The target is a translation elongation factor-like protein, possibly a single domain of it. The site combines strands with loops carrying hydrophobic residues, lysines and arginines, and the binder is an antibody Fv.

Target sequence: MAGDITHYFPKVKAAVFKCRVPLAIGDAVWVKGRNTDFRQTVGSMQIDRRPIERAVKGQEIGLEVFKDVHEGDGIYLAKT

Starting design: VH: EVKLLESGPGLVQPSQTLSLTCTVSGFSLTTHSVSWVRQPPGKGLEWIAAINFAGEKEYNSALKSRLSINRDTSKSQVFLKMNSLQTEDTAIYFCTRDEMPLNPEYWGPGTMVTVSS VL: DIQMTQSPPSLSASLGDKVTITCQASQDIEDLLAWYQQKPGKAPRQLIRYASTLALGTPSRFSGSGSGRDFSFSISNVASEDIASYYCLQFYDGLTFGAGTKLEIK

Folding the sequences together gives this model.
Amino acid sequence: MAGDITHYFPKVKAAVFKCRVPLAIGDAVWVKGRNTDFRQTVGSMQIDRRPIERAVKGQEIGLEVFKDVHEGDGIYLAKT
Amino acid sequence: EVKLLESGPGLVQPSQTLSLTCTVSGFSLTTHSVSWVRQPPGKGLEWIAAINFAGEKEYNSALKSRLSINRDTSKSQVFLKMNSLQTEDTAIYFCTRDEMPLNPEYWGPGTMVTVSS
Amino acid sequence: DIQMTQSPPSLSASLGDKVTITCQASQDIEDLLAWYQQKPGKAPRQLIRYASTLALGTPSRFSGSGSGRDFSFSISNVASEDIASYYCLQFYDGLTFGAGTKLEIK
């Protein structure tokens, strides 16, 4: 598990969570919750509105998602 | 290193269809969105179209009836077509890599398109 | 569609001046506004995003502020390399550039 979504900004489609594992641009992730089930590639990640290429455990980030998500949805690293 | 490079026909005649290609490197089309922006000589910037990292398309409402944006992710290429060209479509055409959600961060050098009989 | 009204269309400043450019949106766009610099014959360069966040490599004498409908961009201590056209961009719904402001140095 890479993190639990704590906030979602629907206009910019940014999902906020604290990373439980490192994440990098190009990683595959799976977003899953009660009404949420999709996969995407990690593209845009931000800390304090600034783009980053890698996140480490413990950092709170905004991840661009291509579908709407909800607070409490999980984010998981997909297998290579 | 992120790079974008536009290619196009240079000179086209009115009523023809413009076909532009943006070739990207240093990122994947599946991780970042790409826009097209044009600039008529001596004038300001006008956004034309975008295709996001998931392949969803968005068009400038004033131009949308004449526009088509597509991509080939395996070739790292984004394509723009514009039908029914007029002399007012004369401009430098840029492609851009956008940051979340769609705001141009990296720009190509642009390609000049002249619409003239 | 969202309209952006950028003022003024041109500015003339002396070296060391502070200059301010404004953009007004036709509706509330939150802070989803960016500022671009374009030097003659070059592609634009993003200076500021999210109204006030400096892009990487943007000198600190550039600043932005505002939210909702009214936005400002300032250059303190204007230098000769700041001769350029400046554009705001809303990215709240579609993308709309302001008409631009041409900055010249006296």

H: and L: mark heavy- and light-chain residues, and target residues have no prefix. Numbering is sequential along each chain. All structures and binding effects here are computed, and none has been measured.

## Trial 1: Around Gln46

What does H:Glu99→Met + L:Tyr50→Leu + L:Asp93→Tyr do? H:Glu99 hydrogen-bonds to Ser44 and Gln46, L:Tyr50 hydrogen-bonds to Gln46 and rests against Arg49, and L:Asp93 grazes Lys11.

The design ranks far below the start, with no reliable pose. Neither methionine nor leucine can replace those side-chain hydrogen bonds, which may be why.

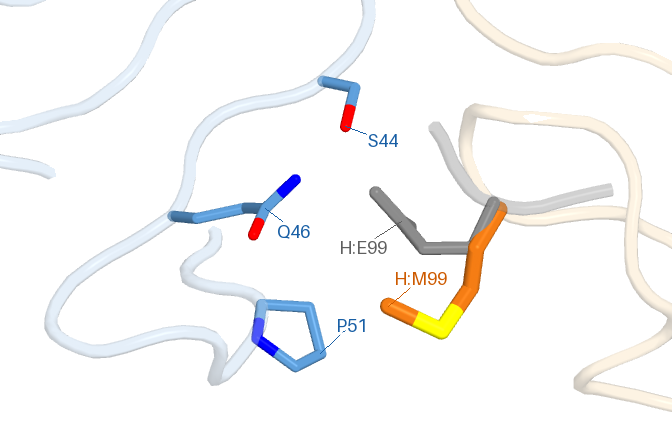
H:Glu99→Met beside Ser44, Gln46 and Pro51, with the old side chain gray, the new one orange and target residues blue. In every panel, a dashed line is a polar contact in that particular model; the description keeps to bonds found in a majority of the models.

## Trial 2: Heavy-chain prolines

How does H:Pro101→Arg + H:Pro104→Leu + L:Thr53→Ile fare? H:Pro101 lies against Val12, H:Pro104 has no lasting contact, and L:Thr53 meets Arg49 and Arg50.

Predicted affinity increases sharply, making this the best design so far. H:Arg101 keeps Val12, reaches Lys13 and forms a backbone hydrogen bond to Glu64, while H:Met100 gains one to Ser44. Replacing proline frees a backbone NH and may let the loop settle closer, though the three mutations share the credit.

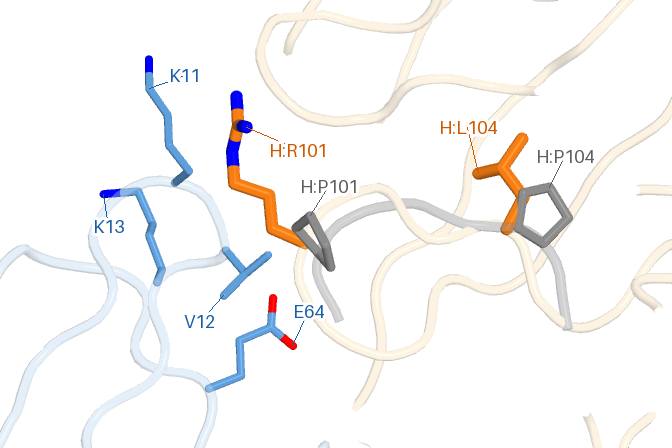
H:Pro101→Arg and H:Pro104→Leu with Lys11, Val12, Lys13 and Glu64.

## Trial 3: Across the site

What follows from H:His32→Tyr + H:Glu99→Asp + H:Arg101→Gly + L:Ile53→Leu? H:His32 touches Ile25 and Gly43, H:Glu99 hydrogen-bonds to Gln46, H:Arg101 covers Val12 and Lys13, and L:Ile53 meets Arg49 and Arg50.

The set is predicted to be very harmful, and no trustworthy pose emerges. Aspartate may fall short of Gln46, and glycine has no side chain to pack.

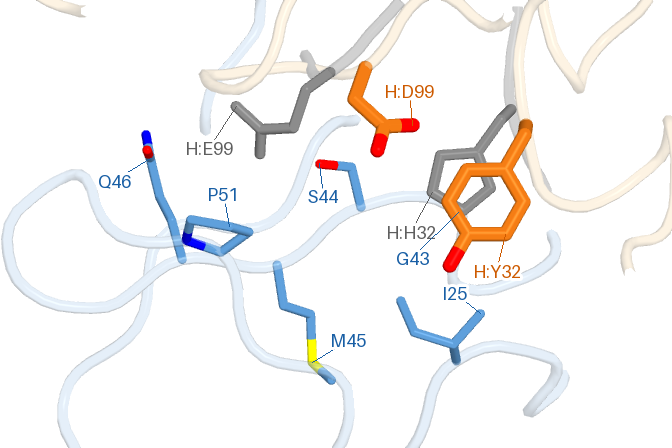
H:Glu99→Asp and H:His32→Tyr with Ile25, Gly43, Ser44, Gln46 and Pro51.

## Trial 4: Nonpolar contacts

What is the effect of H:Thr31→Ser + H:Ala54→Gly + L:Leu32→Pro? The original residues rest on Ile25, Phe66 and Val12, respectively.

This design ranks much lower and cannot be placed confidently. Each mutation trims nonpolar surface, and the losses may add up.

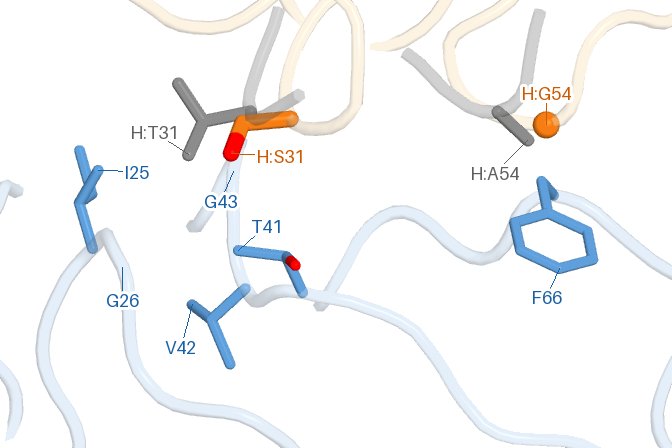
H:Thr31→Ser and H:Ala54→Gly with Ile25, Gly43 and Phe66.

## Trial 5: Acidic side chains

What comes of H:Asp98→Glu + H:Glu105→Lys + L:Asp31→Asn? H:Asp98 and H:Glu105 skim Ser44 and Pro51, while L:Asp31 forms a salt bridge with Arg49.

Predicted affinity decreases steeply, and the pose is uncertain. The set removes Arg49's charged partner and adds positive charge toward a basic loop, either of which could contribute.

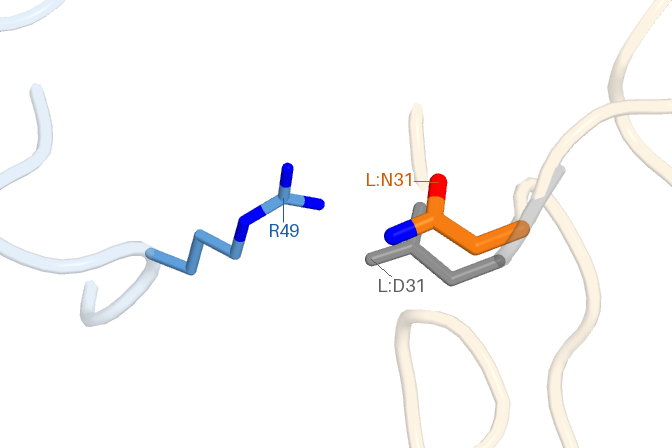
L:Asp31→Asn beside Arg49.

## Trial 6: Aromatic rings

How does the design respond to H:Phe53→Ser + H:Glu56→Lys + L:Tyr92→Thr? H:Phe53 nestles against Gln40, Glu64, Val65 and Phe66. H:Glu56 brushes Phe66, and L:Tyr92 lies along Lys11.

The mutations are expected to reduce affinity greatly, and no dependable pose results. Serine probably cannot fill the space of the phenylalanine ring.

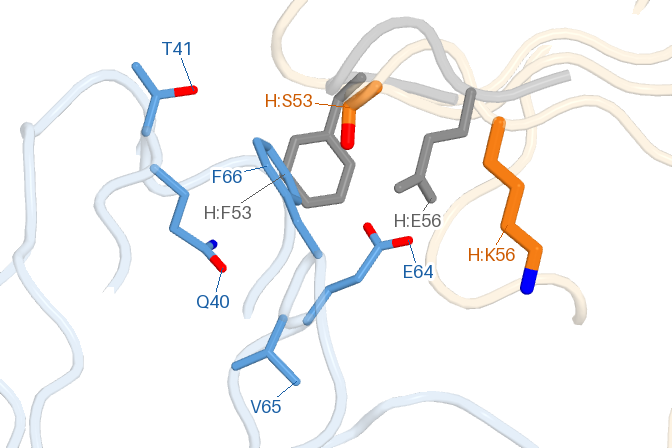
H:Phe53→Ser and H:Glu56→Lys with Gln40, Glu64, Val65 and Phe66.

## Trial 7: The rim

What does H:Thr30→Val + H:Asn52→Met + H:Glu105→Ala change? These residues only graze Thr41, Phe66 and Pro51, respectively.

The design ranks higher and becomes the best design so far. The contacts do not explain why: H:Met52 merely brushes Glu64, and H:Glu99 loses its hydrogen bond to Gln46. Like charges also draw together, H:Asp98 near Glu64 and L:Arg49 near the target's Arg50.

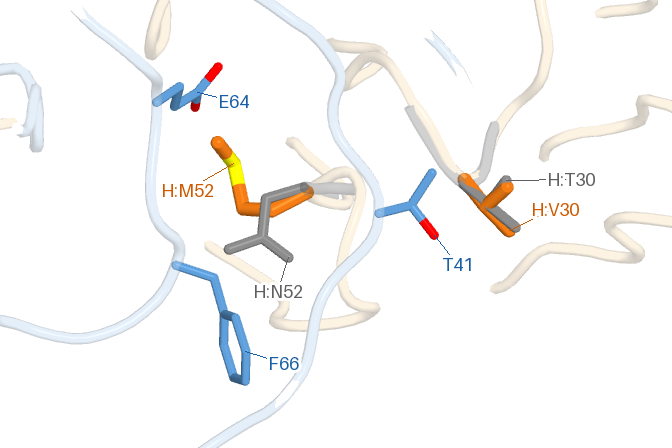
H:Thr30→Val and H:Asn52→Met with Thr41, Glu64 and Phe66.

## Trial 8: All three heavy loops

Where does H:Val30→Thr + H:Ala54→Gly + H:Glu58→Tyr + H:Arg101→Gly lead? H:Val30 skims Thr41, H:Ala54 rests on Phe66, H:Glu58 has no stable contact, and H:Arg101 covers Val12 and Lys13.

Predicted affinity falls a long way. H:Gly101 gives up both partners, H:Gly54 hardly reaches Phe66, and H:Tyr58 only grazes Lys13. The packing lost to the glycines is the likely cost.

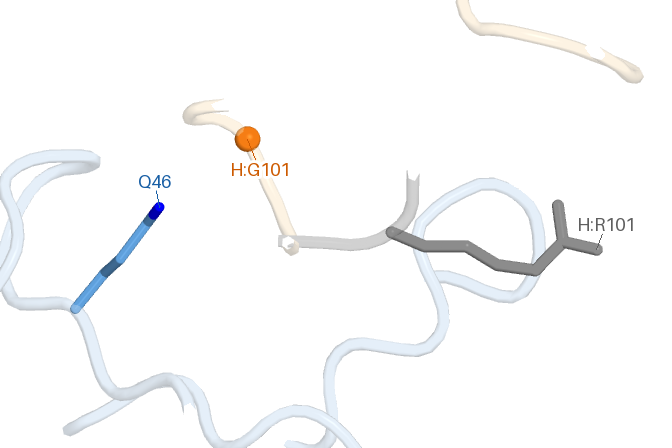
H:Arg101→Gly with Gln46, the old binder laid onto the new pose.

## Trial 9: Near Glu64

What happens with H:Val30→Thr + H:Asp98→Asn + L:Gly94→Leu + L:Leu95→Pro? H:Val30 skims Thr41, H:Asp98 sits near the similarly charged Glu64, and neither light-chain residue holds a contact.

The set is expected to enhance affinity and gives the new best design so far, with H:Thr30 restored. H:Glu99 regains a hydrogen bond to Ser44, and H:Met100 packs against Met45. Neutral asparagine plausibly relieves repulsion from Glu64, although the light-chain mutations could help indirectly by reshaping their loop.

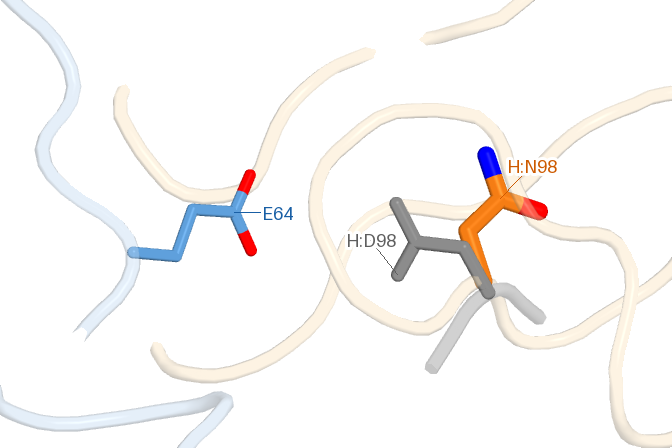
H:Asp98→Asn beside Glu64.

## Trial 10: The center

What does H:Glu99→Ser + H:Met100→His + L:Ile53→Asp bring? H:Glu99 hydrogen-bonds to Ser44, and L:Ile53 leans on Arg50. H:Met100 binds Ser44 through a backbone hydrogen bond and packs among Met45, Gln46, Leu63 and Glu64.

The result ranks far lower. H:His100 hydrogen-bonds to Ser44 and the Val12 backbone, and L:Asp53 forms a salt bridge with Arg50, but packing on Met45, Gln46 and Leu63 disappears. New polar bonds apparently cannot replace the fit of a flexible, hydrophobic side chain.

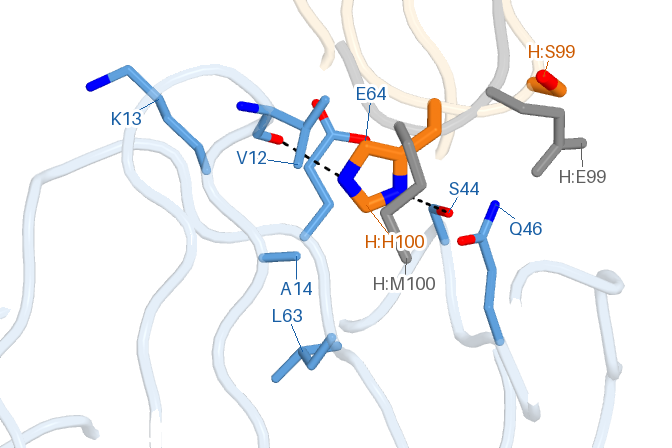
H:Met100→His and H:Glu99→Ser with Val12, Ser44, Gln46, Leu63 and Glu64.

## Trial 11: The CDR-H3 backbone

How does H:Met52→Asn + H:Arg101→Gly + H:Asn103→Pro + H:Leu104→Pro turn out? H:Met52 brushes Glu64, while H:Arg101 covers Val12 and Lys13 and has a backbone hydrogen bond to Glu64. The other two make no lasting contact.

The combination is predicted to be strongly harmful. H:Gly101 retains only glancing contacts, and H:Glu99 loses its bond to Ser44. Adjacent prolines may distort the loop, compounding the loss of arginine.

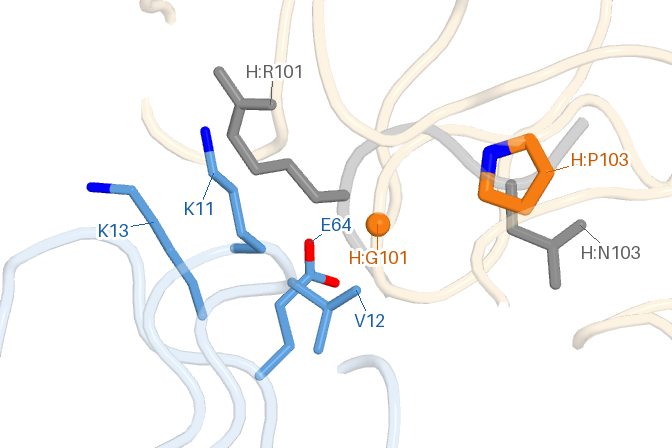
H:Arg101→Gly and H:Asn103→Pro with Val12, Lys13 and Glu64.

## Trial 12: Rings on both chains

What results from H:Phe53→Leu + H:Arg101→Pro + L:Tyr50→Trp + L:Phe91→Leu? H:Phe53 occupies the Phe66 patch, H:Arg101 spans Val12, Lys13 and Glu64, L:Tyr50 hydrogen-bonds to Gln46, and L:Phe91 touches Val12.

Predicted affinity decreases greatly, with no credible pose. Several contact points change together, so the cause cannot be singled out.

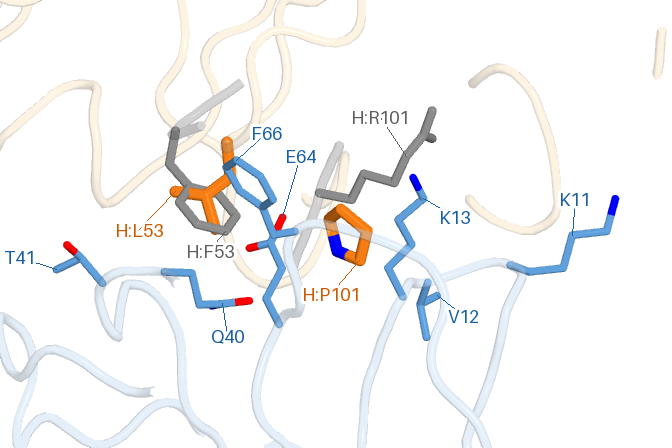
H:Phe53→Leu and H:Arg101→Pro with Val12, Lys13, Gln40, Glu64 and Phe66.

## Trial 13: Glycines and a proline

What about H:Ala54→Gly + H:Arg101→Gly + H:Leu104→Pro + L:Asp93→Glu? H:Ala54 meets Phe66, H:Arg101 spans Val12, Lys13 and Glu64, and the others have no steady partner.

The design ranks lower. H:Gly101 keeps the backbone bond to Glu64 but loses the packing, H:Gly54 hardly meets Phe66, and H:Met100 loses its backbone bond to Ser44. This suggests that arginine offers more than a free backbone NH.

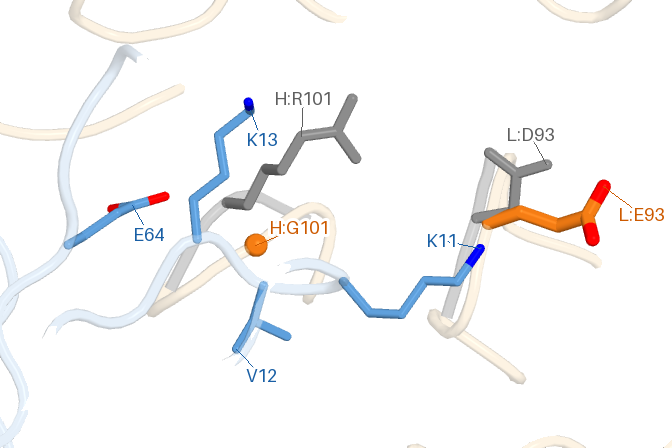
H:Arg101→Gly and L:Asp93→Glu with Lys11, Val12, Lys13 and Glu64.

## Trial 14: The light-chain edge

What does L:Asp31→Asn + L:Leu32→Pro + L:Arg49→Leu do? L:Asp31 pairs with the target's Arg49, L:Leu32 rests on Val12, and the framework residue L:Arg49 grazes Pro51.

The set is predicted to be harmless, ranking about level, and is not carried forward. The salt bridge goes, but L:Pro32 still packs on Val12, and L:Leu54 gains a backbone hydrogen bond to Arg50. Removing a positive charge near the target's arginines may offset the lost bridge.

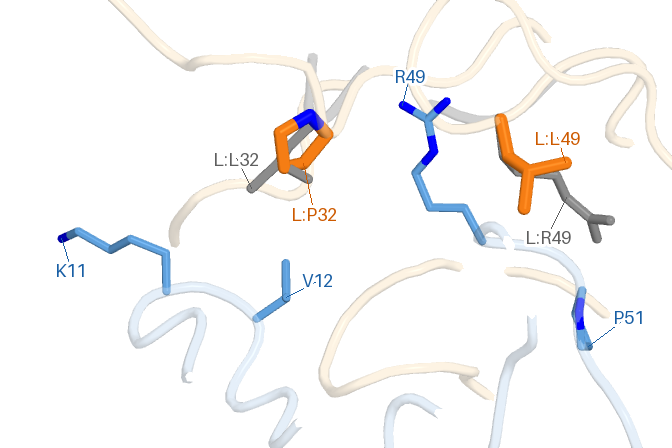
L:Leu32→Pro and L:Arg49→Leu with the target's Val12, Arg49 and Pro51.

## Trial 15: Lys11 and Val12

How does H:Thr30→Val + H:Asn98→Met + L:Leu32→Ala + L:Tyr92→Thr compare? The heavy-chain pair skim Thr41 and Ser44, while L:Leu32 touches Val12 and L:Tyr92 touches Lys11.

The mutations are expected to reduce affinity. L:Thr92 still meets Lys11, but L:Ala32 scarcely reaches Val12. H:Phe53 also loses Val65, and H:Glu99 its bond to Ser44, so several small losses probably combine.

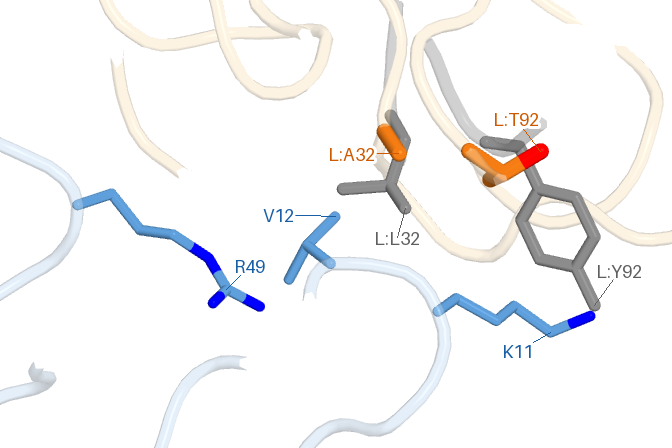
L:Leu32→Ala and L:Tyr92→Thr with Lys11, Val12 and Arg49.

## Trial 16: Methionine and tyrosines

What is the outcome of H:Met100→Ala + L:Tyr50→Trp + L:Tyr92→Gln? H:Met100 sits among Ser44, Met45, Gln46, Leu63 and Glu64, L:Tyr50 hydrogen-bonds to Gln46, and L:Tyr92 lies along Lys11.

This design ranks much lower. H:Ala100 packs only on Val12. L:Trp50 trades its Gln46 bond for one to the Arg49 backbone, while L:Gln92 keeps Lys11. Leaving the center unfilled and Gln46 without these partners is the likely cause.

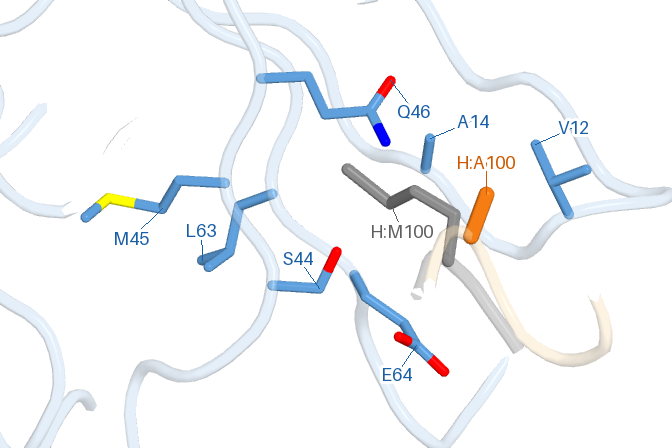
H:Met100→Ala with Val12, Ser44, Met45, Gln46, Leu63 and Glu64.

## Trial 17: Polar positions

What follows H:Thr30→Ser + H:Asn98→Tyr + L:Asp31→Gln? H:Thr30 and H:Asn98 brush Thr41 and Ser44, and L:Asp31 forms the salt bridge with Arg49.

Predicted affinity drops steeply. The bridge breaks, H:Glu99 loses its Ser44 bond, and H:Met100 slips off Met45 and Leu63. Since trial 14 tolerates losing the bridge, bulky H:Tyr98 disturbing the loop is a plausible contributor.

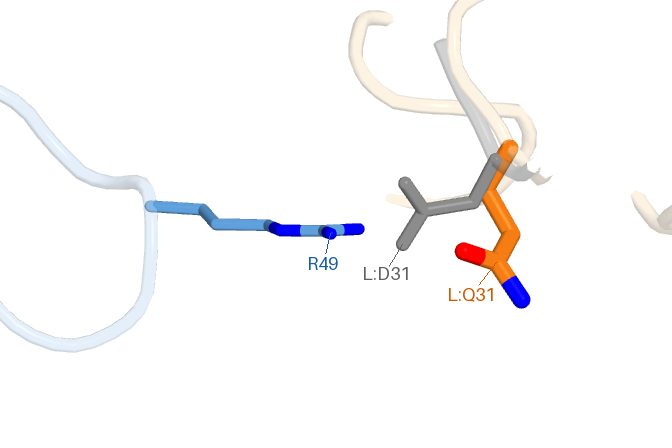
L:Asp31→Gln beside Arg49.

## What this target wants

The best design overall comes from trial 9 and ranks far above the start, with a confidently predicted interface. It carries H:Asn52→Met + H:Asp98→Asn + H:Pro101→Arg + H:Pro104→Leu + H:Glu105→Ala + L:Thr53→Ile + L:Gly94→Leu + L:Leu95→Pro.

Final design: VH: EVKLLESGPGLVQPSQTLSLTCTVSGFSLTTHSVSWVRQPPGKGLEWIAAIMFAGEKEYNSALKSRLSINRDTSKSQVFLKMNSLQTEDTAIYFCTRNEMRLNLAYWGPGTMVTVSS VL: DIQMTQSPPSLSASLGDKVTITCQASQDIEDLLAWYQQKPGKAPRQLIRYASILALGTPSRFSGSGSGRDFSFSISNVASEDIASYYCLQFYDLPTFGAGTKLEIK

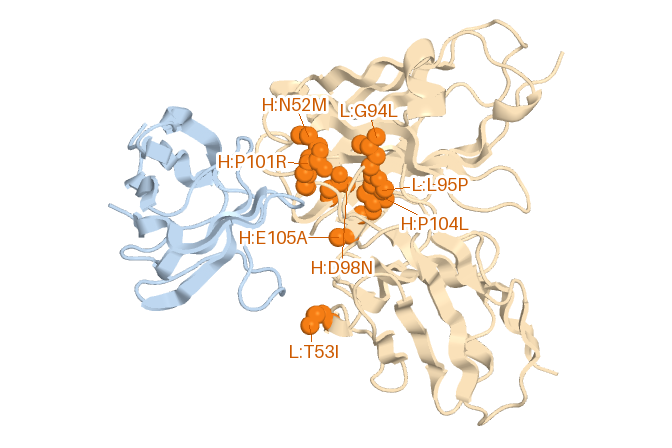
The whole final complex, with the target pale blue, the binder pale orange and side chains that differ from the start as orange spheres.

No mutation is tested alone, so these preferences are inferred from combinations. At the center, the predictions favor flexible, hydrophobic H:Met100 against Met45 and Leu63, and long H:Arg101 across Val12 and Lys13, with backbone hydrogen bonds to Ser44 and Glu64. Beside them, they favor small, neutral H:Asn98 and polar partners for Ser44 and Gln46, supplied by H:Glu99 and L:Tyr50.

Further out, the favored design keeps aromatic H:Phe53 and small H:Ala54 on Phe66, H:Thr31 and H:His32 on Ile25, and nonpolar L:Leu32 and L:Phe91 on Val12. The salt bridge from L:Asp31 to Arg49 appears dispensable in at least one combination.

The predictions disfavor glycine or proline at H:101, shrinking the side chains that meet Phe66, an acid or a bulky residue at H:98, and trading the packing of H:Met100 for extra polar bonds.